Editing a minibinder against a Roadblock/LC7 domain

The surface this binder covers is a helical stretch of the target and the long loop that follows it, a run of mostly hydrophobic side chains with glutamates and arginines among them. The target is a Roadblock/LC7 domain-containing protein from Myxococcota, and the binder is a helical minibinder of 91 residues. All structures and binding outcomes here are computed, not measured.

Target sequence: MNWILEDRRSRRSTDRYIALRYQLEHTRGQGGLEALVLADEEGLVVASSGDATVCEELGAVAPLLGSTFLGRSMPPLLRGAEVAVRPVAVYGQNLFLASVGGGVARDAHMSTTKSGVERILVCN

Starting binder: SSVSEEEVRRIKEALIRSFPEIFRDERKVREMLENWVKFGRKLARRRPEFAEEILRPVERGERALESGASLDALIYALAALMLETLEVIRR

Predicted starting complex, target first:
């Protein structure tokens, strides 16, 4: 179990988990995304918004997409316009923010959400 | 299937152009293809309604890994597998 999921059992990390959920719900609504997940290196979903089955599958592929490009942004592929992944590095652990849908504004929402997730996960 | 040969070629060329340090390295490409093949087989089990579509590029990738395929053929197999699995995830 990654430190975020294990840490959720304390009161401080429960608040952090709730903040992650709220951030992802807000982004999904604002961006018109079908699904949005934060997953660990093993594909375990840390937080998500959207249909549970889609989020589980998106979480499972997110580290694979991120590792395929050595943590760099996925190129603008024809299919990649529908799926996006951003690495999020926190406390020596690589997480992956991944989304489905969202049209032309998706990349801006993903960038803003990555920053929000980083703020929530980083003590400062 | 839903992914055309032209689309696969276009993606292959974009990957090579955008990430030459990755896609000129046959060892890295083989490792990536192995990982995507494993993912594709898991996805086919979870989504049996799409198994035939997923397993086609999976099996192509496996054959390429076994047969001493050229680097270009390995990247093509990887591109096809990535595109098909991402298409299934969207559905």
């Amino acid at each position: 179990m990654n430190w975020i999921l294990e840490d959720r059992r304390s009161r401080r990390s429960t608040d952090r988990y709730i903040a992650l959920r709220y951030q992802l719900e807000h982004t999904r609504g604002q961006g018109g995304l079908e699904a949005l997940v934060l997953a660990d290196e093993e594909g375990l979903v840390v937080a998500s918004s959207g249909d549970a089955t889609v989020c589980e599958e998106l979480g499972a592929v997110a580290p694979l997409l991120g590792s395929t490009f050595l943590g760099r942004s996925m190129p603008p592929l024809l299919r990649g316009a529908e799926v996006a992944v951003r690495p999020v590095a926190v406390y020596g652990q690589n997480l992956f923010l991944a989304s489905v849908g969202g049209g032309v504004a998706r990349d801006a929402h993903m960038s803003t959400t990555k920053s929000g997730v980083e703020r929530i996960l980083v003590c400062n | 299937s839903s992914v055309s040969e032209e689309e696969v070629r276009r993606i292959k060329e974009a990957l090579i152009r955008s990430f030459p340090e990755i896609f000129r390295d046959e060892r890295k490409v083989r490792e990536m293809l192995e990982n995507w093949v494993k993912f594709g087989r898991k996805l086919a089990r979870r989504r049996p309604e799409f198994a035939e579509e997923i397993l086609r590029p999976v099996e192509r990738g496996e054959r390429a890994l076994e047969s001493g395929a050229s680097l270009d053929a390995l990247i093509y197999a990887l591109a096809a597998l990535m595109l098909e699995t991402l298409e299934v995830i969207r559905r």

The target's helical stretch includes E57, V61, L64, L65, T68 and F69, and its loop continues from L70 to E82. Every edit is in the binder, and each mutant is compared with the baseline, the best design so far.

Problem: Would W36H change how the binder is predicted to hold the target?

Solution: Yes, it should bind far more weakly. W36, on the binder's third helix, lies against target V61, L64 and L65 and hydrogen-bonds to T68. With histidine, no reliable binding arrangement emerges. The smaller, more polar ring probably cannot cover this hydrophobic patch.

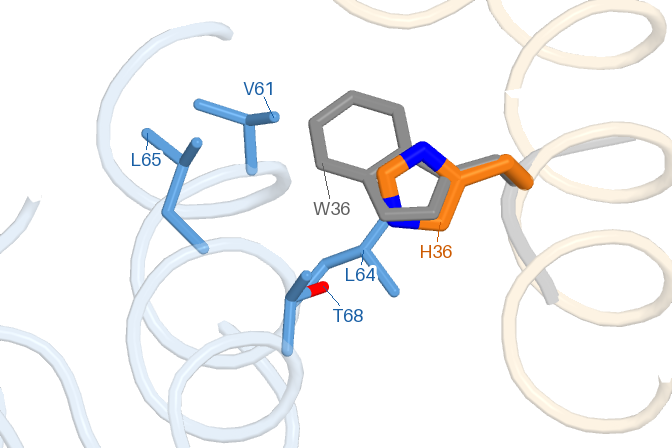
W36H overlaid on the earlier pose beside target V61, L64, L65 and T68, with the old side chain gray, the new one orange and target residues blue. Throughout, dashed lines are the polar contacts of just the one model drawn; the text follows the consensus of the predictions, so the two can differ.

Problem: Does K28E reduce predicted binding?

Solution: No, binding is expected to hold. Neither side chain makes lasting contact with the target from this third-helix position, which may be why reversing the charge matters so little. The baseline keeps K28.

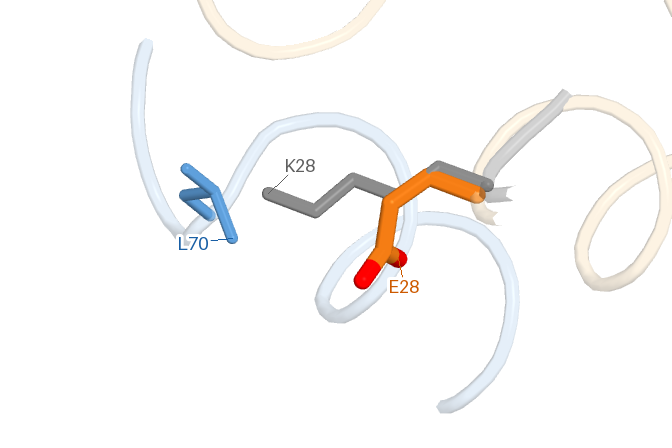
K28E, shown with target L70.

Problem: What is the predicted effect of L83E?

Solution: Positive. On the binder's fifth helix, leucine simply rests against target R79. Glutamate touches target L78 too, hydrogen-bonds to the backbone of R79 and G80, and forms a salt bridge with R79. These polar links seem to outweigh a lost contact between binder I11 and target L77. L83E joins the baseline.

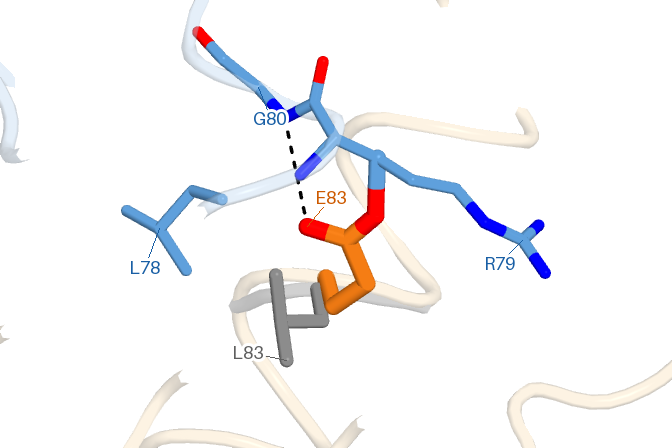
L83E beside target L78, R79 and G80.

Problem: Could L86F weaken the modelled interaction?

Solution: Yes, it likely does. Binder L86, also on the fifth helix, sits against target V61, L65 and G80. Phenylalanine keeps L65 but trades the others for M74 and V83. Although the binder gains contacts elsewhere, the bulkier ring may fit less well between the target's helix and loop.

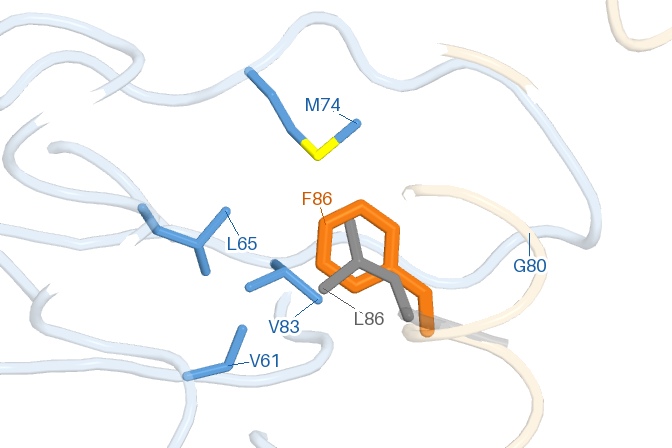
L86F among target V61, L65, M74, G80 and V83.

Problem: Would the R91I mutant bind any differently from the baseline?

Solution: No, the prediction is essentially unchanged. The binder's last residue has no settled contact with the target as either arginine or isoleucine, and R91 stays.

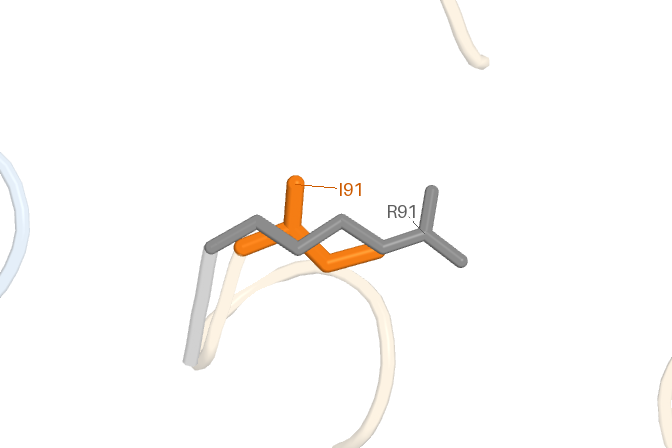
R91I, with no target residue near enough to draw.

Problem: Does F39V reduce binding?

Solution: Yes, predicted binding falls. From the binder's third helix, F39 spans target A60, V61 and L64, while valine reaches only L64. Binder L15 also loses target P75, and binder L86 loses target V61. Valine is still hydrophobic, so reach is probably what it lacks.

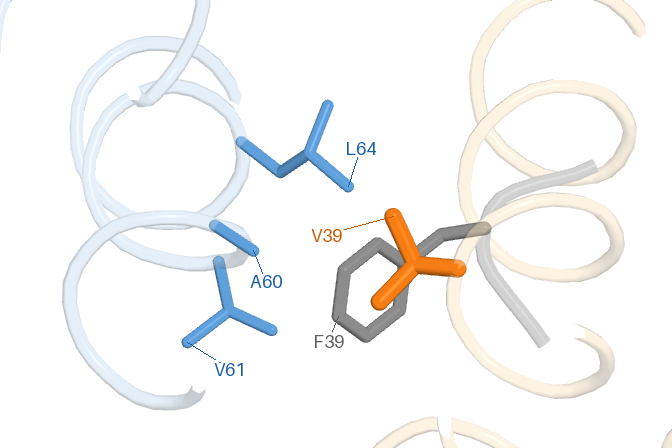
F39V beside target A60, V61 and L64.

Problem: What is the effect of A14I on computed binding?

Solution: Positive. Alanine, on the binder's first helix, only grazes target P75 and L77, whereas isoleucine settles against P75. Covering the proline's nonpolar ring plausibly explains the gain, even as binder L86 slips off target V61. The baseline now carries A14I and L83E.

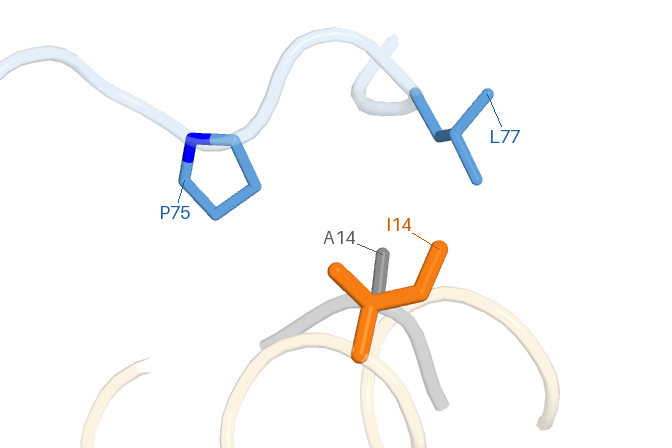
A14I with target P75 and L77.

Problem: Could L86K weaken the interaction?

Solution: Yes, the predicted loss is large. In this baseline, binder L86 touches target L65, M74 and G80, and the lysine mutant cannot be placed on the target with confidence. Burying a charge in such oily surroundings is likely costly.

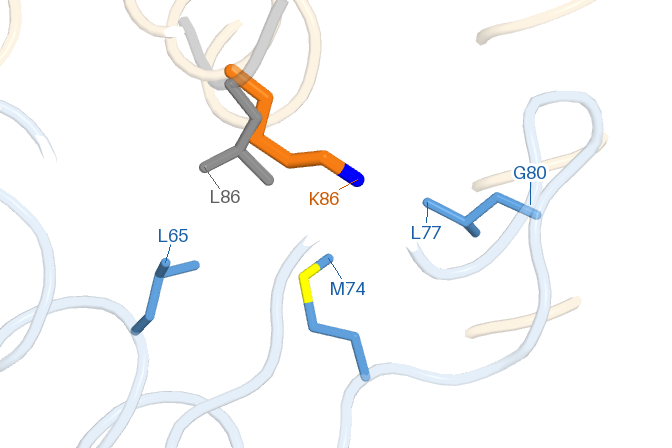
L86K among target L65, M74, L77 and G80.

Problem: Would E83V alter the binder's hold on the target?

Solution: Yes, a weaker hold is predicted. Binder E83 lies against target R79 and hydrogen-bonds to its backbone. Valine touches target L78 instead, and its side chain cannot form hydrogen bonds. Like the earlier comparison with leucine, this suggests that the polar link matters.

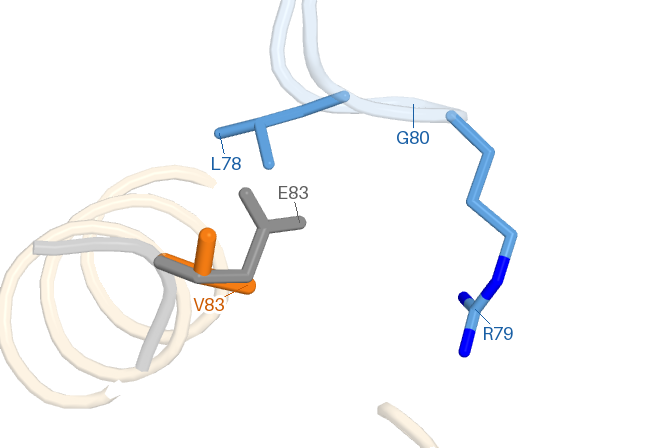
E83V beside target L78, R79 and G80.

Problem: Do N35E, F39I, R46A and E83N together reduce binding?

Solution: Yes, computed binding drops sharply. Binder I39 keeps target L64 but gives up A60 and V61, and R46A removes a salt bridge to target E57. Binder N83 preserves the hydrogen bond to the backbone of target R79, and binder E35 gains firmer contact with target L64. The losses along the target's helix look the likelier cause, but no edit is isolated.

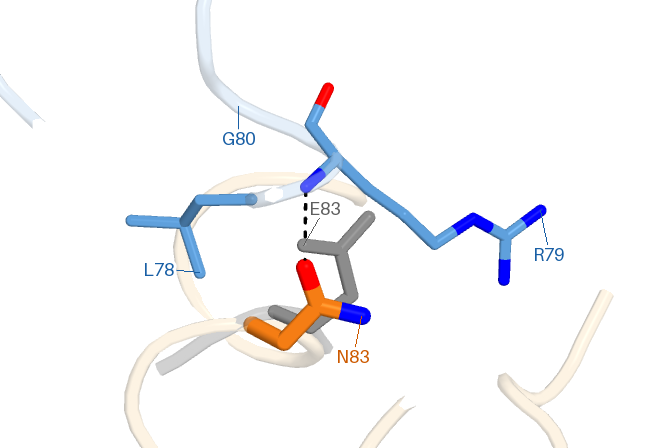
E83N, one of this mutant's edits, with target L78, R79 and G80.

Problem: What effect does L15R have on predicted binding?

Solution: Strongly negative. L15, on the binder's first helix, nestles against target F69 and P75. Arginine leaves those contacts and ends up near target R79, another positive charge. Lost hydrophobic packing and repulsion probably both contribute.

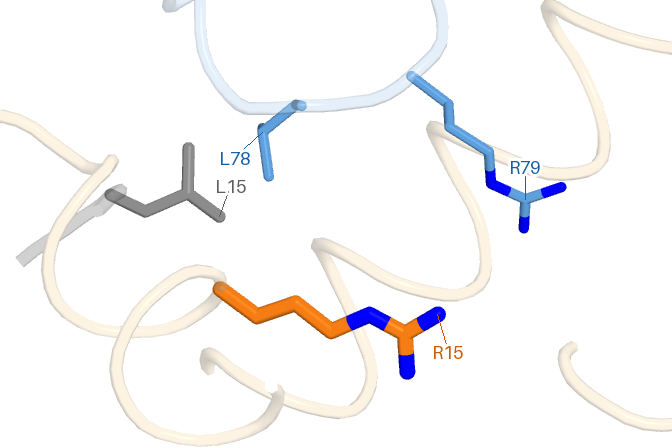
L15R with target L78 and R79, the old binder overlaid on the new pose.

Problem: Could I11L weaken the interaction?

Solution: Yes, it is expected to. This first-helix side chain switches from target L78 to L77, while binder E7 gains packing against target R79. Isoleucine and leucine differ only in branching, and the contacts do not clearly explain the decline.

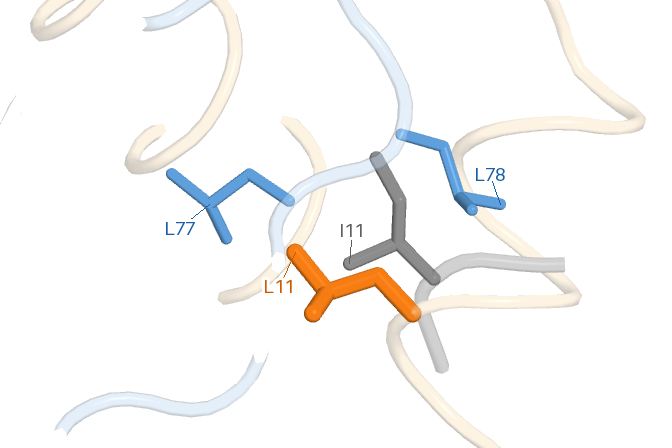
I11L beside target L77 and L78.

Problem: Would I22D make a difference to binding?

Solution: Yes, modelled binding is weaker. I22, on the binder's second helix, leans on target L70. Aspartate exchanges that for a salt bridge with target R72, and binder I14 picks up target P76. A charge pair competing with water may not repay the lost hydrophobic contact.

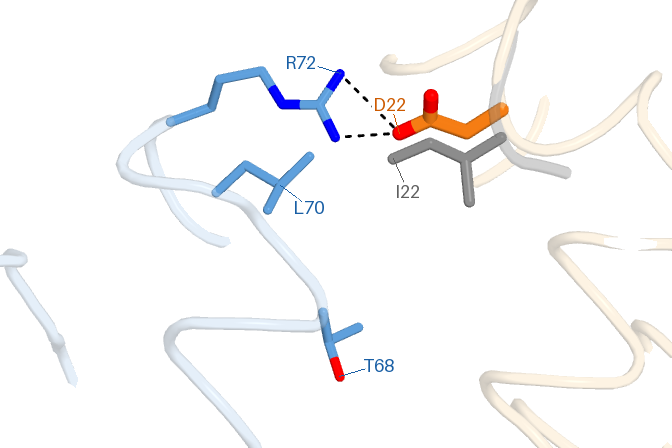
I22D with target T68, L70 and R72.

Problem: Does combining I14F, F19D, E83Q and L86Y reduce binding?

Solution: Yes, the prediction is far worse, with no dependable picture of the complex. In the baseline, binder F19 reaches from a loop to target F69, R72 and P75, a surface that a small, charged aspartate would cover poorly. L86Y also puts a ring where phenylalanine fares worse than leucine. Either could hurt, but their effects cannot be separated from those of the other edits.

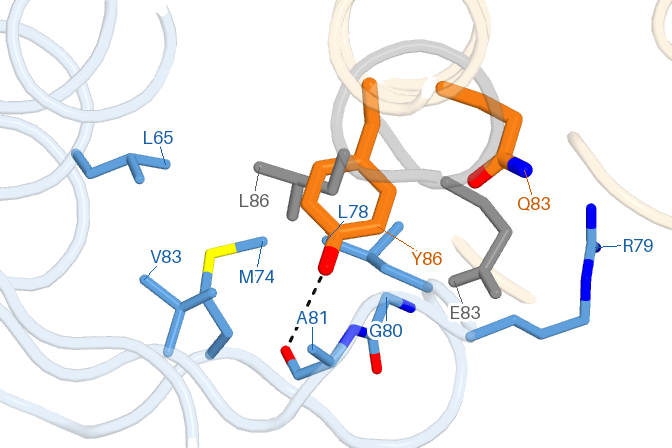
L86Y and E83Q with target L65, M74, L78, R79, G80, A81 and V83.

Problem: What is the joint effect of I11F, I14E, M32L and K42R on predicted binding?

Solution: Positive. Binder F11 lies against target P75 and L77, where isoleucine touches L78. Binder E14 retains target P75, binder L32 retains target T68, and position 42 still has no stable partner. Elsewhere, binder E7 and L86 gain packing on target R79 and V61 respectively, while binder R90 loses a salt bridge to target E82. The broad ring of F11 may suit the loop, but the credit belongs to the group, and all four edits enter the baseline.

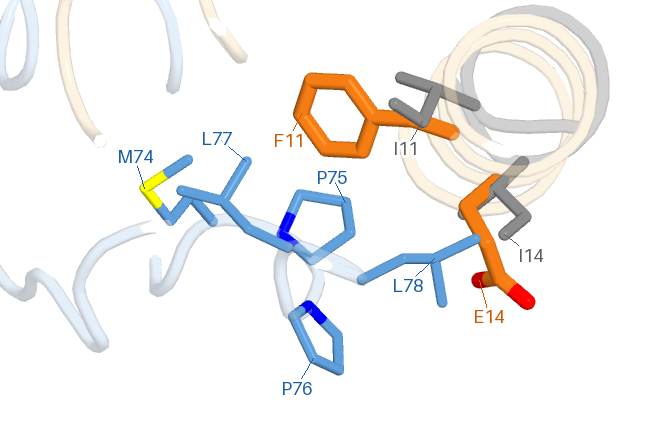
I11F and I14E beside target M74, P75, P76, L77 and L78.

Problem: Could E7I, E83F, I89A and R90D together weaken the interaction?

Solution: Yes, a severe weakening is predicted, and no trustworthy pose remains. In the baseline, binder E7 and R90 form salt bridges with target R79 and E34 respectively. Binder E83 hydrogen-bonds to the backbone of target L78, and binder I89 covers target E57 and V61. Each edit removes the charge or bulk suited to those contacts, so the blame may be shared.

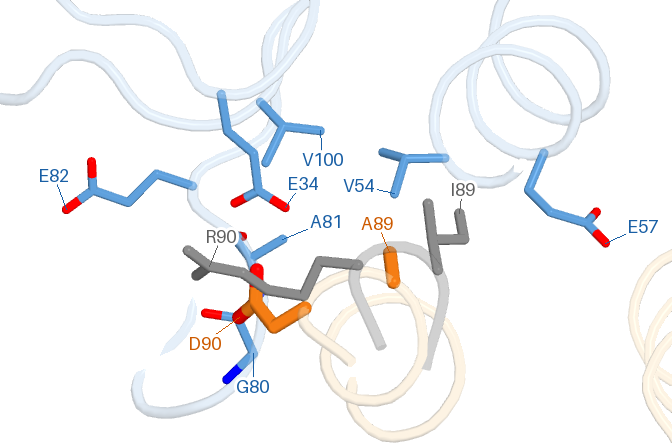
R90D and I89A overlaid on the earlier pose, with target residues including E34, E57, A81 and E82.

Problem: Would a mutant with I22L, L32T, R46Q and E83M bind differently from the baseline?

Solution: Yes, it is predicted to bind far more weakly, and in another pose. Binder residue 22 moves from target L70 to L64, and binder residue 32 leaves target T68. Binder Q46 lacks the salt bridge to target E57, and binder M83 finds no lasting contact. With the whole binder displaced, no single edit can be blamed.

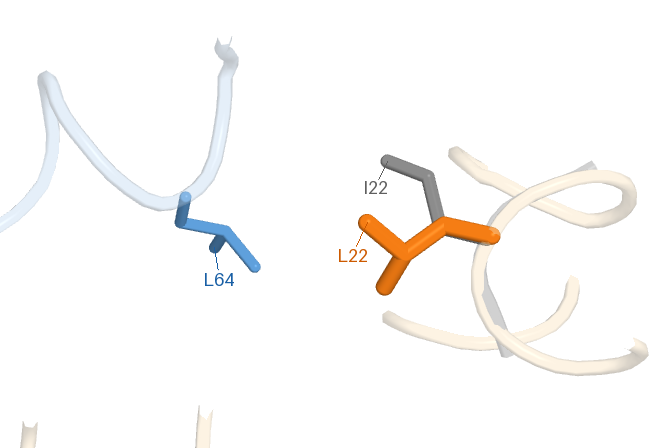
I22L with target L64, the old binder overlaid on the new pose.

The best design overall carries I11F, A14E, M32L, K42R and L83E relative to the start. It is predicted to bind far better than the starting binder, with a confidently modelled interface.

Final binder: SSVSEEEVRRFKEELIRSFPEIFRDERKVRELLENWVKFGRRLARRRPEFAEEILRPVERGERALESGASLDALIYALAALMEETLEVIRR

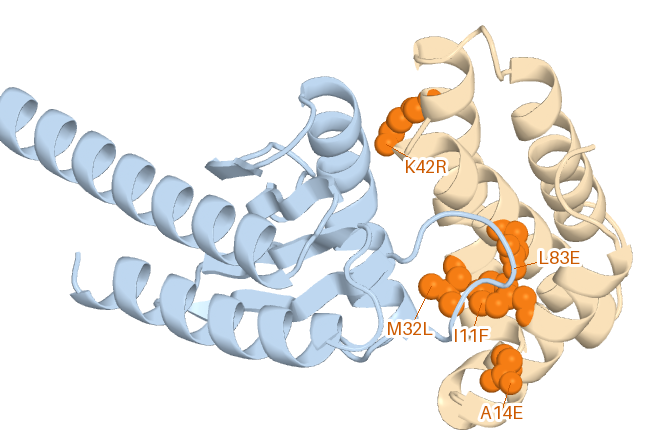
The final complex, with the target pale blue, the binder pale orange and side chains that differ from the start as orange spheres.

Against this target, the predictions favor broad hydrophobic coverage. On the target's helix, that means large aromatics at binder positions 36 and 39, with leucine at 86 reaching between helix and loop. Around target F69, L70 and P75, they favor nonpolar side chains at binder 15 and 22, and probably 19. Binder position 14 seems to benefit from enough length to reach target P75, while phenylalanine at binder 11 is supported only as part of a group.

Among polar contacts, the predictions most clearly favor glutamate at binder 83, hydrogen-bonded to the backbone of the target's loop. The final model also pairs binder E7, E21, R46 and R90 with target R79, R72, E57 and E34 respectively, though none of these is tested alone. The predictions argue against shrinking binder 36 or 39, putting charge at 15, 22 or 86, placing a ring at 86, swapping isoleucine for leucine at 11, or making 83 nonpolar.